A binder for this site has to cover a greasy patch without being repelled by the positive charge around it. The target is a pentatricopeptide repeat-containing protein from Pentapetalae, possibly one domain of it; such proteins are built from repeated helix pairs and typically bind RNA. Its exposed isoleucines and alanine call for nonpolar side chains, while the lysines and arginines nearby call for acids, and glutamines between them can hydrogen-bond. The binder is an 80-residue minibinder.

Target sequence: MIRKRTNDRSTNRKQPSSLWKNCNNLRALKQIHANIIIKGFNSNRAALRELIFAGAMTISGVINYAHQMFAQITEPDVFMWNTMIRGSSQSQNPSKVVLLYTQMENRGVKPDKFTLY

Starting design: MSEEELSEEEIEDLLEEAGLAYVDVIEENNVYLMDKEKQKRFRERYLEAVKKQIETGGKNSKKFDFKKEAEKILKEVKAE

The two are predicted to dock like this:
């Protein structure tokens, strides 16, 4: 049986922004992650912030994958740390909140007034 | 109409396939738990292999198993 995604003609290439429009599940999130890696944006702070926010805050039920993505980031900034901490707190993973906060401090990233809120 | 050269669309499709293969291998093998230098080495070698395949393989690149190549490179990096 043929799947019905029949819009793979050359004029219908997905761009990063168009991938984001339909990012509401784990498969879509993986597609964006893959695109960022293959395009060489794995050090681009803005792209990584959006990726982490989508995985930790926007899409329900994918926090474990967000942790995997986050673990691959060499120098996460305060925004990324706060996003993971908030997302972990909201997705019934509170033991990871303490771990994330401890790791944030051990790496020399100073918590701010939003870190534990 | 060159049948040996990849169009820009074909290149983008292959890059998407290669990227998804990479992400699957990372997840299936818990690469995020590896030493960060080995993670970087795996990523760089895989991306170079993808570039080489697309630049030199022409239409044969459509038959290339990117996931198997990623798994091979990961095994090599782990052994180092």
């Amino acid at each position: 049986m043929i799947r019905k995604r029949t819009n793979d003609r050359s004029t219908n290439r997905k761009q990063p922004s168009s991938l984001w429009k339909n990012c509401n599940n784990l498969r879509a999130l993986k597609q964006i992650h893959a695109n960022i890696i293959i395009k060489g944006f794995n050090s681009n702070r803005a792209a990584l912030r959006e990726l982490i926010f989508a995985g930790a805050m926007t899409i329900s039920g994918v926090i474990n994958y967000a942790h995997q993505m986050f673990a691959q980031i060499t120098e996460p900034d305060v925004f990324m740390w706060n996003t993971m901490i908030r997302g972990s707190s909201q997705s019934q993973n509170p033991s990871k909140v303490v771990l994330l906060y401890t790791q944030m401090e051990n790496r020399g990233v100073k918590p701010d007034k939003f870190t534990l809120y | 109409m060159s049948e040996e050269e990849l169009s820009e669309e074909e290149i983008e499709d292959l890059l998407e396939e290669a990227g998804l293969a990479y992400v699957d291998v990372i997840e299936e093998n818990n690469v995020y738990l590896m030493d960060k230098e080995k993670q970087k080495r795996f990523r760089e070698r895989y991306l170079e292999a993808v570039k080489k395949q697309i630049e030199t393989g022409g239409k044969n690149s459509k038959k290339f198993d990117f996931k198997k190549e990623a798994e091979k490179i990961l095994k090599e990096v782990k052994a180092e």

On the target's helices, A34, I37 and I38 form the greasy patch, with K30, K39, K96 and R107 as positive charges and Q31, Q68 and Q72 as polar neighbors. R13 and K14 add more positive charge from a loop. The binder meets them mainly with helix 1, helped by the loop after it and by helix 2. Everything below, structures and outcomes alike, is computed rather than measured, and whether any of these designs really binds is unknown. Each variant is compared with the current lead, which at first is the starting design.

### Variant 1: L to K at position 47

L47 sits on the binder's helix 2 and packs against the target's I38. The mutation puts a charged, flexible side chain where a greasy one was. The variant scores far below the current lead, which stays in place. The model no longer places the binder reliably, so K47 has no contacts worth reading. A likely reason is that a positive charge is poorly matched to a nonpolar isoleucine.

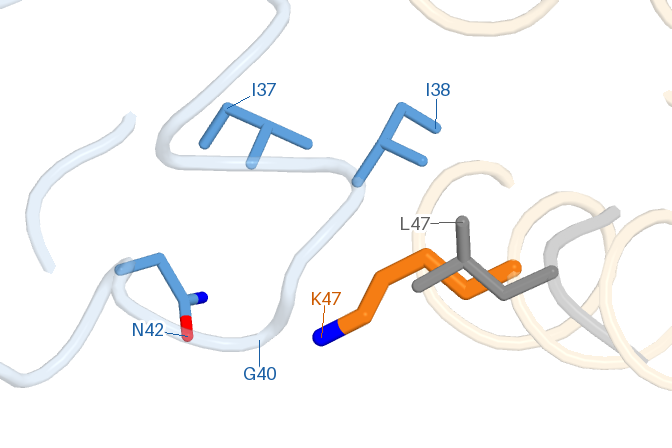
Close-up of L47K, with the old side chain in gray, the new one in orange and the target's I37, I38, G40 and N42 in blue. The close-ups each come from a single predicted structure, whose polar contacts are dashed; the text counts only contacts that most of the models share.

### Variant 2: Y to D at position 32

Y32 lies in the loop after helix 1, where its ring rests on the target's Q68 and A71. The mutation swaps that large aromatic side chain for a small, negatively charged one. The result is a predicted loss, plain but not drastic, and the starting design remains the lead. D32 makes only slight contact with A71. In this pose, the short acid probably cannot replace the surface the ring covered.

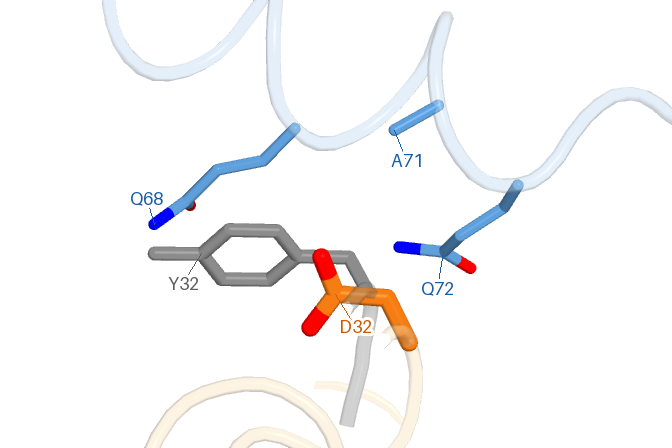
Close-up of Y32D, with the target's Q68, A71 and Q72.

### Variant 3: E to R at position 12

E12, on helix 1, packs against the target's R13. The mutation reverses its charge. The variant scores below the current lead and is not carried forward. R12 holds no lasting contact with the target. Elsewhere, Y22 gains a hydrogen bond to Q72, D24 a salt bridge with K30 and L47 packing on I37, while K36 loses its hydrogen bond to the backbone of I73. Those gains do not make up the difference; repulsion between R12 and the target's positive charge is a plausible cause.

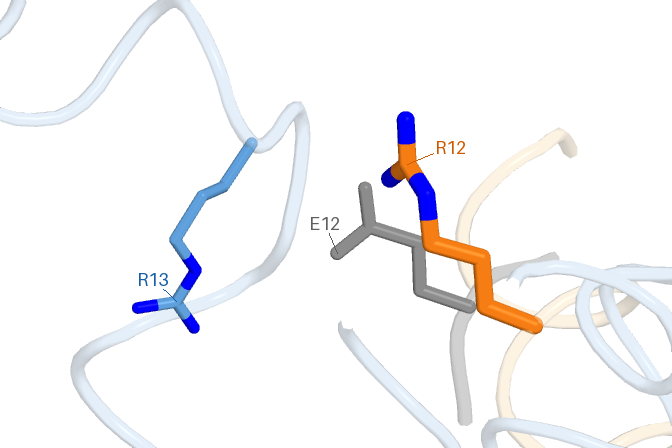
Close-up of E12R, with the target's R13.

### Variant 4: E to A at position 9

E9, also on helix 1, forms a salt bridge with the target's R13. The mutation removes the charge and most of the side chain. The predicted binding is about level with the current lead, so the starting design is kept. A9 touches nothing on the target consistently. The lost salt bridge seems to have been worth little in the prediction, perhaps because charged pairs at a surface also interact well with water.

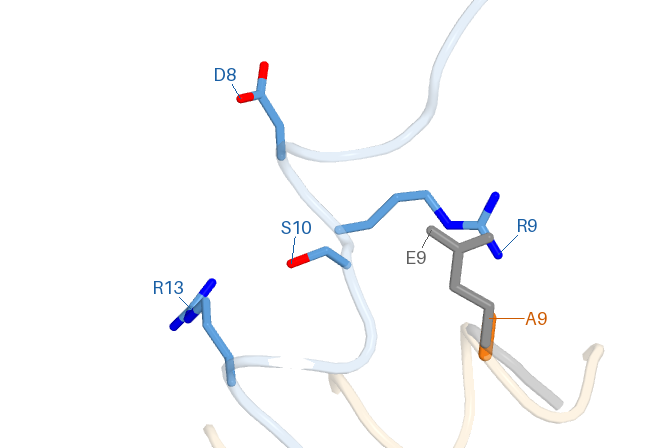
Close-up of E9A, with the target's D8, R9, S10 and R13.

### Variant 5: L to A at position 20

L20 points from helix 1 onto the target's Q31 and A34. The mutation keeps the side chain nonpolar but cuts it down to a single methyl group. A large predicted loss follows, and the lead does not change. The binder's placement becomes too uncertain to interpret contacts. Since both residues are nonpolar, the lost size is the likelier problem.

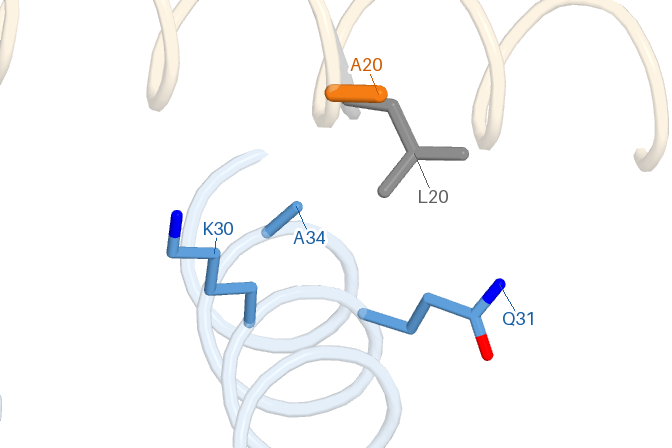
Close-up of L20A, with the target's K30, Q31 and A34.

### Variant 6: Y to E at position 22

Y22, on helix 1, lays its aromatic ring against the target's I37. The mutation replaces the ring with a charged chain. The variant scores far below the lead and is dropped. No dependable placement comes out of the model, so there are no new contacts to describe. An acid next to isoleucine gives up nonpolar contact, which probably explains much of the loss.

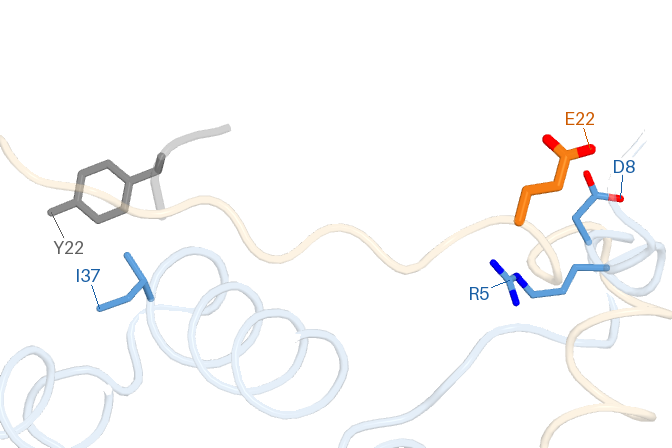
Close-up of Y22E laid onto the earlier design's pose, with the target's R5, D8 and I37.

### Variant 7: A to R at position 18

A18 is a small helix 1 residue that just grazes the target's I38. The mutation introduces a long, positively charged side chain. Predicted binding falls far below the lead's, so A18 stays. The model cannot settle on a pose. Both the added bulk and the charge could be at fault beside I38, and this variant cannot separate them.

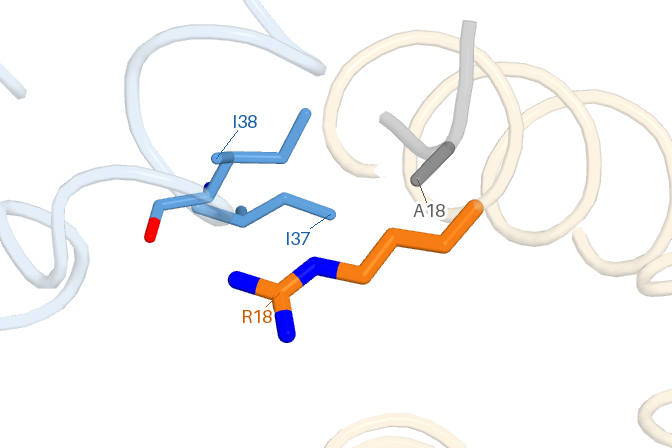
Close-up of A18R, with the target's I37 and I38.

### Variant 8: E to A at position 27

E27, on helix 1, does two jobs: it forms a salt bridge with the target's K30 and packs against Y65. The mutation takes away the acid and most of its reach. It brings a large predicted loss, and the lead is unchanged. The binder's position is no longer well defined. Losing the negative charge opposite K30 is the likely reason, though the lost packing may contribute.

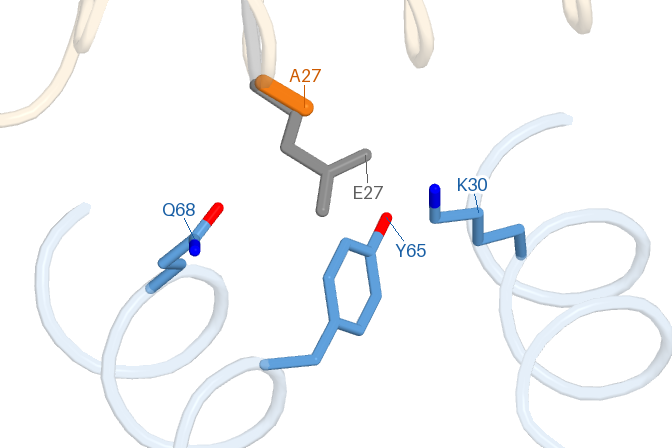
Close-up of E27A laid onto the earlier design's pose, with the target's K30, Y65 and Q68.

### Variant 9: Y to F at position 32

In the current lead, still the starting design, Y32 packs on the target's Q68 and A71. This mutation keeps the aromatic ring and removes only its hydroxyl group. The variant scores below the lead and is set aside. F32 nevertheless packs on the same two residues, Q68 and A71. The listed contacts therefore do not explain the drop.

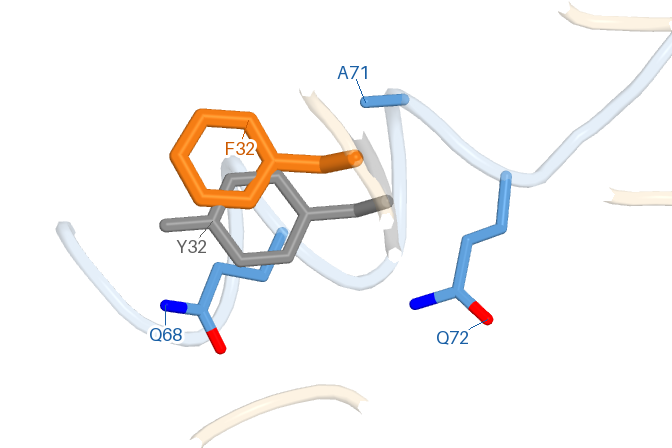
Close-up of Y32F, with the target's Q68, A71 and Q72.

### Variant 10: E to D at position 27

The same E27, bridged to the target's K30 and packed on Y65, is now shortened by one carbon with its charge intact. Here there is a plain predicted gain, and this variant becomes the current lead. D27 keeps the salt bridge with K30 and packs on both K30 and Y65. The whole pose shifts: Y22 now packs on Q72 and hydrogen-bonds to it, and D24 adds a second salt bridge with K30. In exchange, Y32 leaves A71, L47 leaves I38, and K36 loses its hydrogen bond to the backbone of I73. The shorter acid may simply allow a better overall fit while still answering K30's charge.

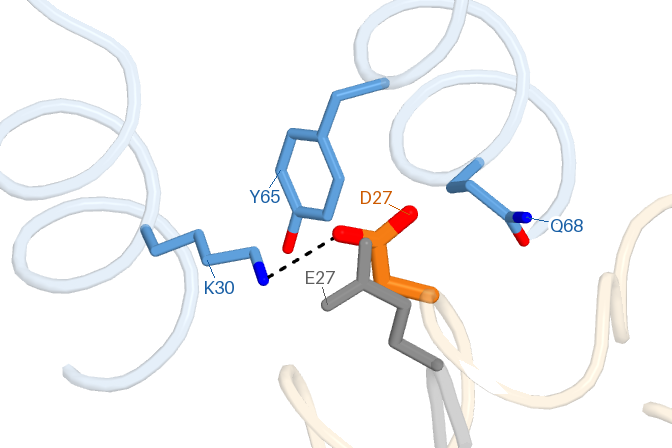
Close-up of E27D, with the target's K30, Y65 and Q68.

### Variant 11: V to Y at position 31

V31, in the loop, lightly touches the target's Q68 and Q72. The mutation puts a bulky aromatic ring in its place. The variant scores far below the new lead, which keeps V31. Y31 grazes only Q72, and the pose moves again. L15 gains packing on K39 and L47 on I38, but L20 and V23 both lose A34, and I26 loses a backbone hydrogen bond to Q68. The larger side chain probably pushes helix 1 off its better contacts.

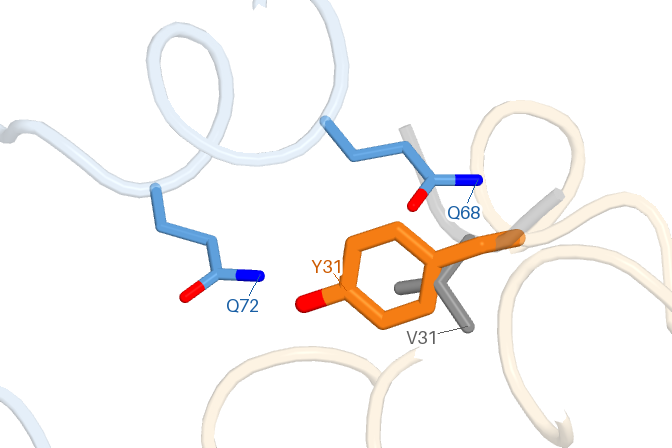
Close-up of V31Y, with the target's Q68 and Q72.

### Variant 12: K to Q at position 36

K36, on helix 2, hydrogen-bonds to the backbone of the target's A71 but also sits near R107, a like charge. The mutation removes the positive charge and keeps a polar side chain. No real change is predicted, and K36 stays in the lead. Q36 makes only light contact with A71, I73 and R107. Relief from the like charge and loss of the hydrogen bond may roughly cancel.

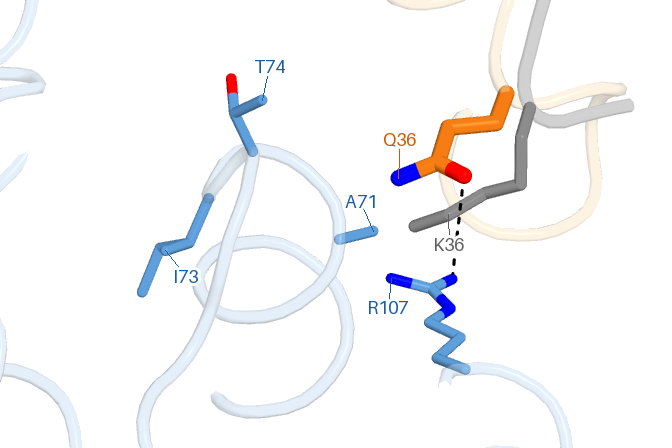
Close-up of K36Q, with the target's A71, I73, T74 and R107.

### Variant 13: A to P at position 18

A18 still brushes the target's I38 from the middle of helix 1. The mutation brings in proline, whose ring restricts the backbone. A large predicted loss results, leaving the lead as it was. The model gives no trustworthy placement. Proline usually disrupts the middle of a helix, so damage to helix 1 itself is the probable cause.

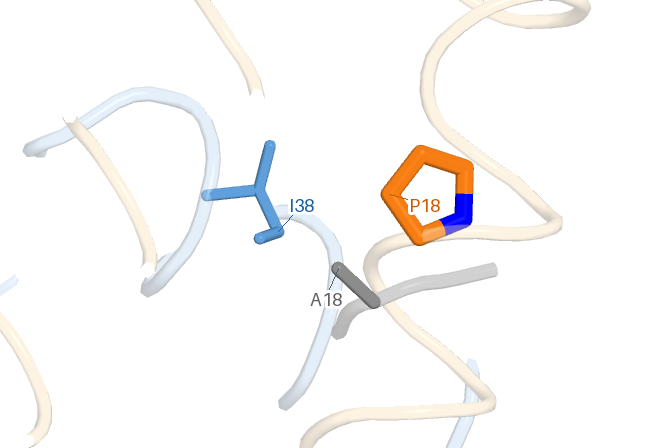
Close-up of A18P, with the target's I38.

### Variant 14: V to A at position 50

V50, on helix 2, makes slight contact with the target's I38. The mutation trims it to a smaller nonpolar residue. The variant scores about the same as the lead and does not replace it. A50 has no lasting contact. Nearby, I26 trades packing on Q72 for packing on Q68, and L47 picks up I37. V50 had little contact to lose, which fits the small effect.

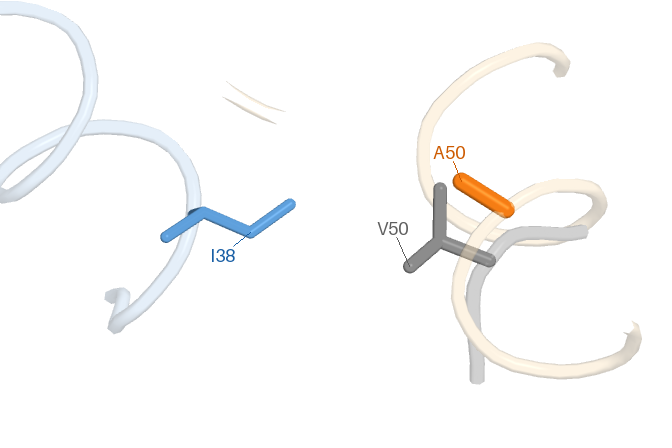
Close-up of V50A, with the target's I38.

### Variant 15: E to K at position 12

In the current lead's pose, E12 forms a salt bridge with the target's K39. The mutation again turns this acid into a base. Predicted binding drops below the lead's, and E12 is retained. K12 finds no stable partner, although L47 gains packing on I37. Here a favorable charge pair is replaced by two like charges, the probable reason for the loss.

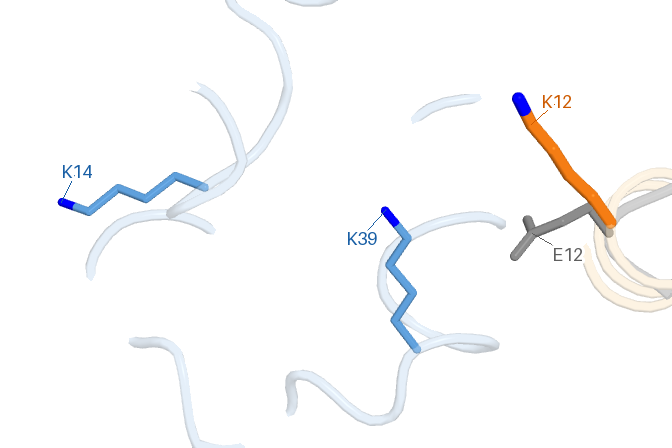
Close-up of E12K, with the target's K14 and K39.

### Variant 16: Y to D at position 32

This mutation was tried earlier, but the surroundings have changed. In the current lead, Y32 packs on the target's H67 and Q68, hydrogen-bonds to K96, and makes a backbone hydrogen bond to Q68. The variant scores above the lead, a plain predicted gain, and takes its place. D32 keeps the backbone hydrogen bond, adds another hydrogen bond to Q68 and packs on it, while I26 loses its own backbone hydrogen bond there. In this shifted pose, a small polar acid seems to suit the polar Q68.

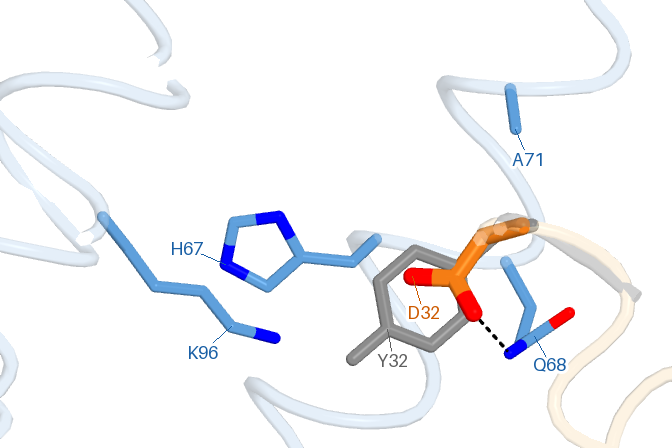
Close-up of Y32D in the later lead, with the target's H67, Q68, A71 and K96.

### Variant 17: K to Q at position 36

With D32 in place, the listed role of K36 is only an unfavorable one, its like charge close to the target's R107. The mutation removes that charge. The variant comes out level with the lead, which therefore keeps K36. Q36 just touches R107. The repulsion was probably weak, as can happen between flexible, water-exposed side chains.

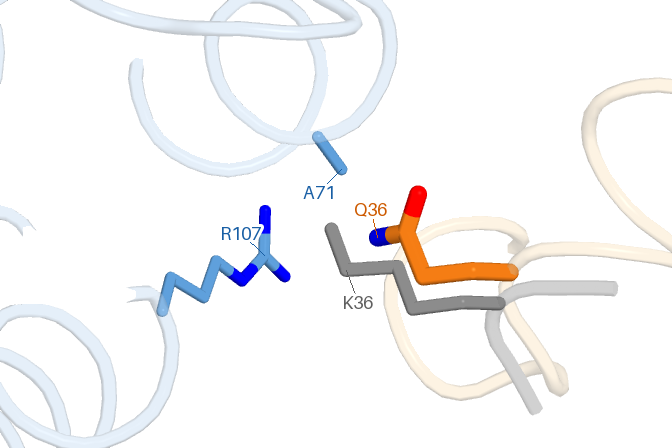
Close-up of K36Q in the later lead, with the target's A71 and R107.

### What this target wants

The overall best is the design carrying D27 and D32, predicted to bind far better than the starting one.

Final design: MSEEELSEEEIEDLLEEAGLAYVDVIDENNVDLMDKEKQKRFRERYLEAVKKQIETGGKNSKKFDFKKEAEKILKEVKAE

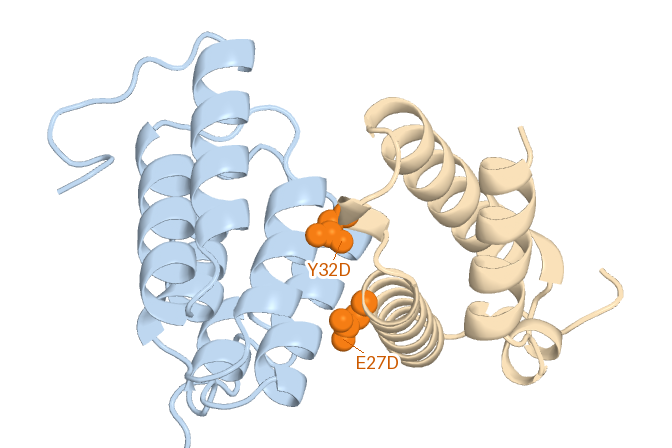
The whole final complex, with the target in pale blue, the binder in pale orange and the side chains that differ from the start as orange spheres.

The predictions favor a helix 1 that is greasy where it meets A34, I37 and I38. L20 needs its full size, Y22 should not become an acid, and A18 tolerated neither arginine nor proline. L47 did not accept lysine, though that was tested only in the starting pose, and L47 makes no listed contact in the final one.

Opposite K30, position 27 needs an acid: aspartate scores above glutamate, and alanine far below both. Position 12 is also better acidic than basic, as both charge reversals scored lower. Yet not every charge matters, since removing E9 or neutralizing K36 changed little.

In the loop, V31 should not become a bulky tyrosine. Position 32 depends on context: aspartate lost to tyrosine in the starting pose but beat it once D27 was present and the pose had shifted. A mutation that fails in one lead can therefore be worth retrying in another.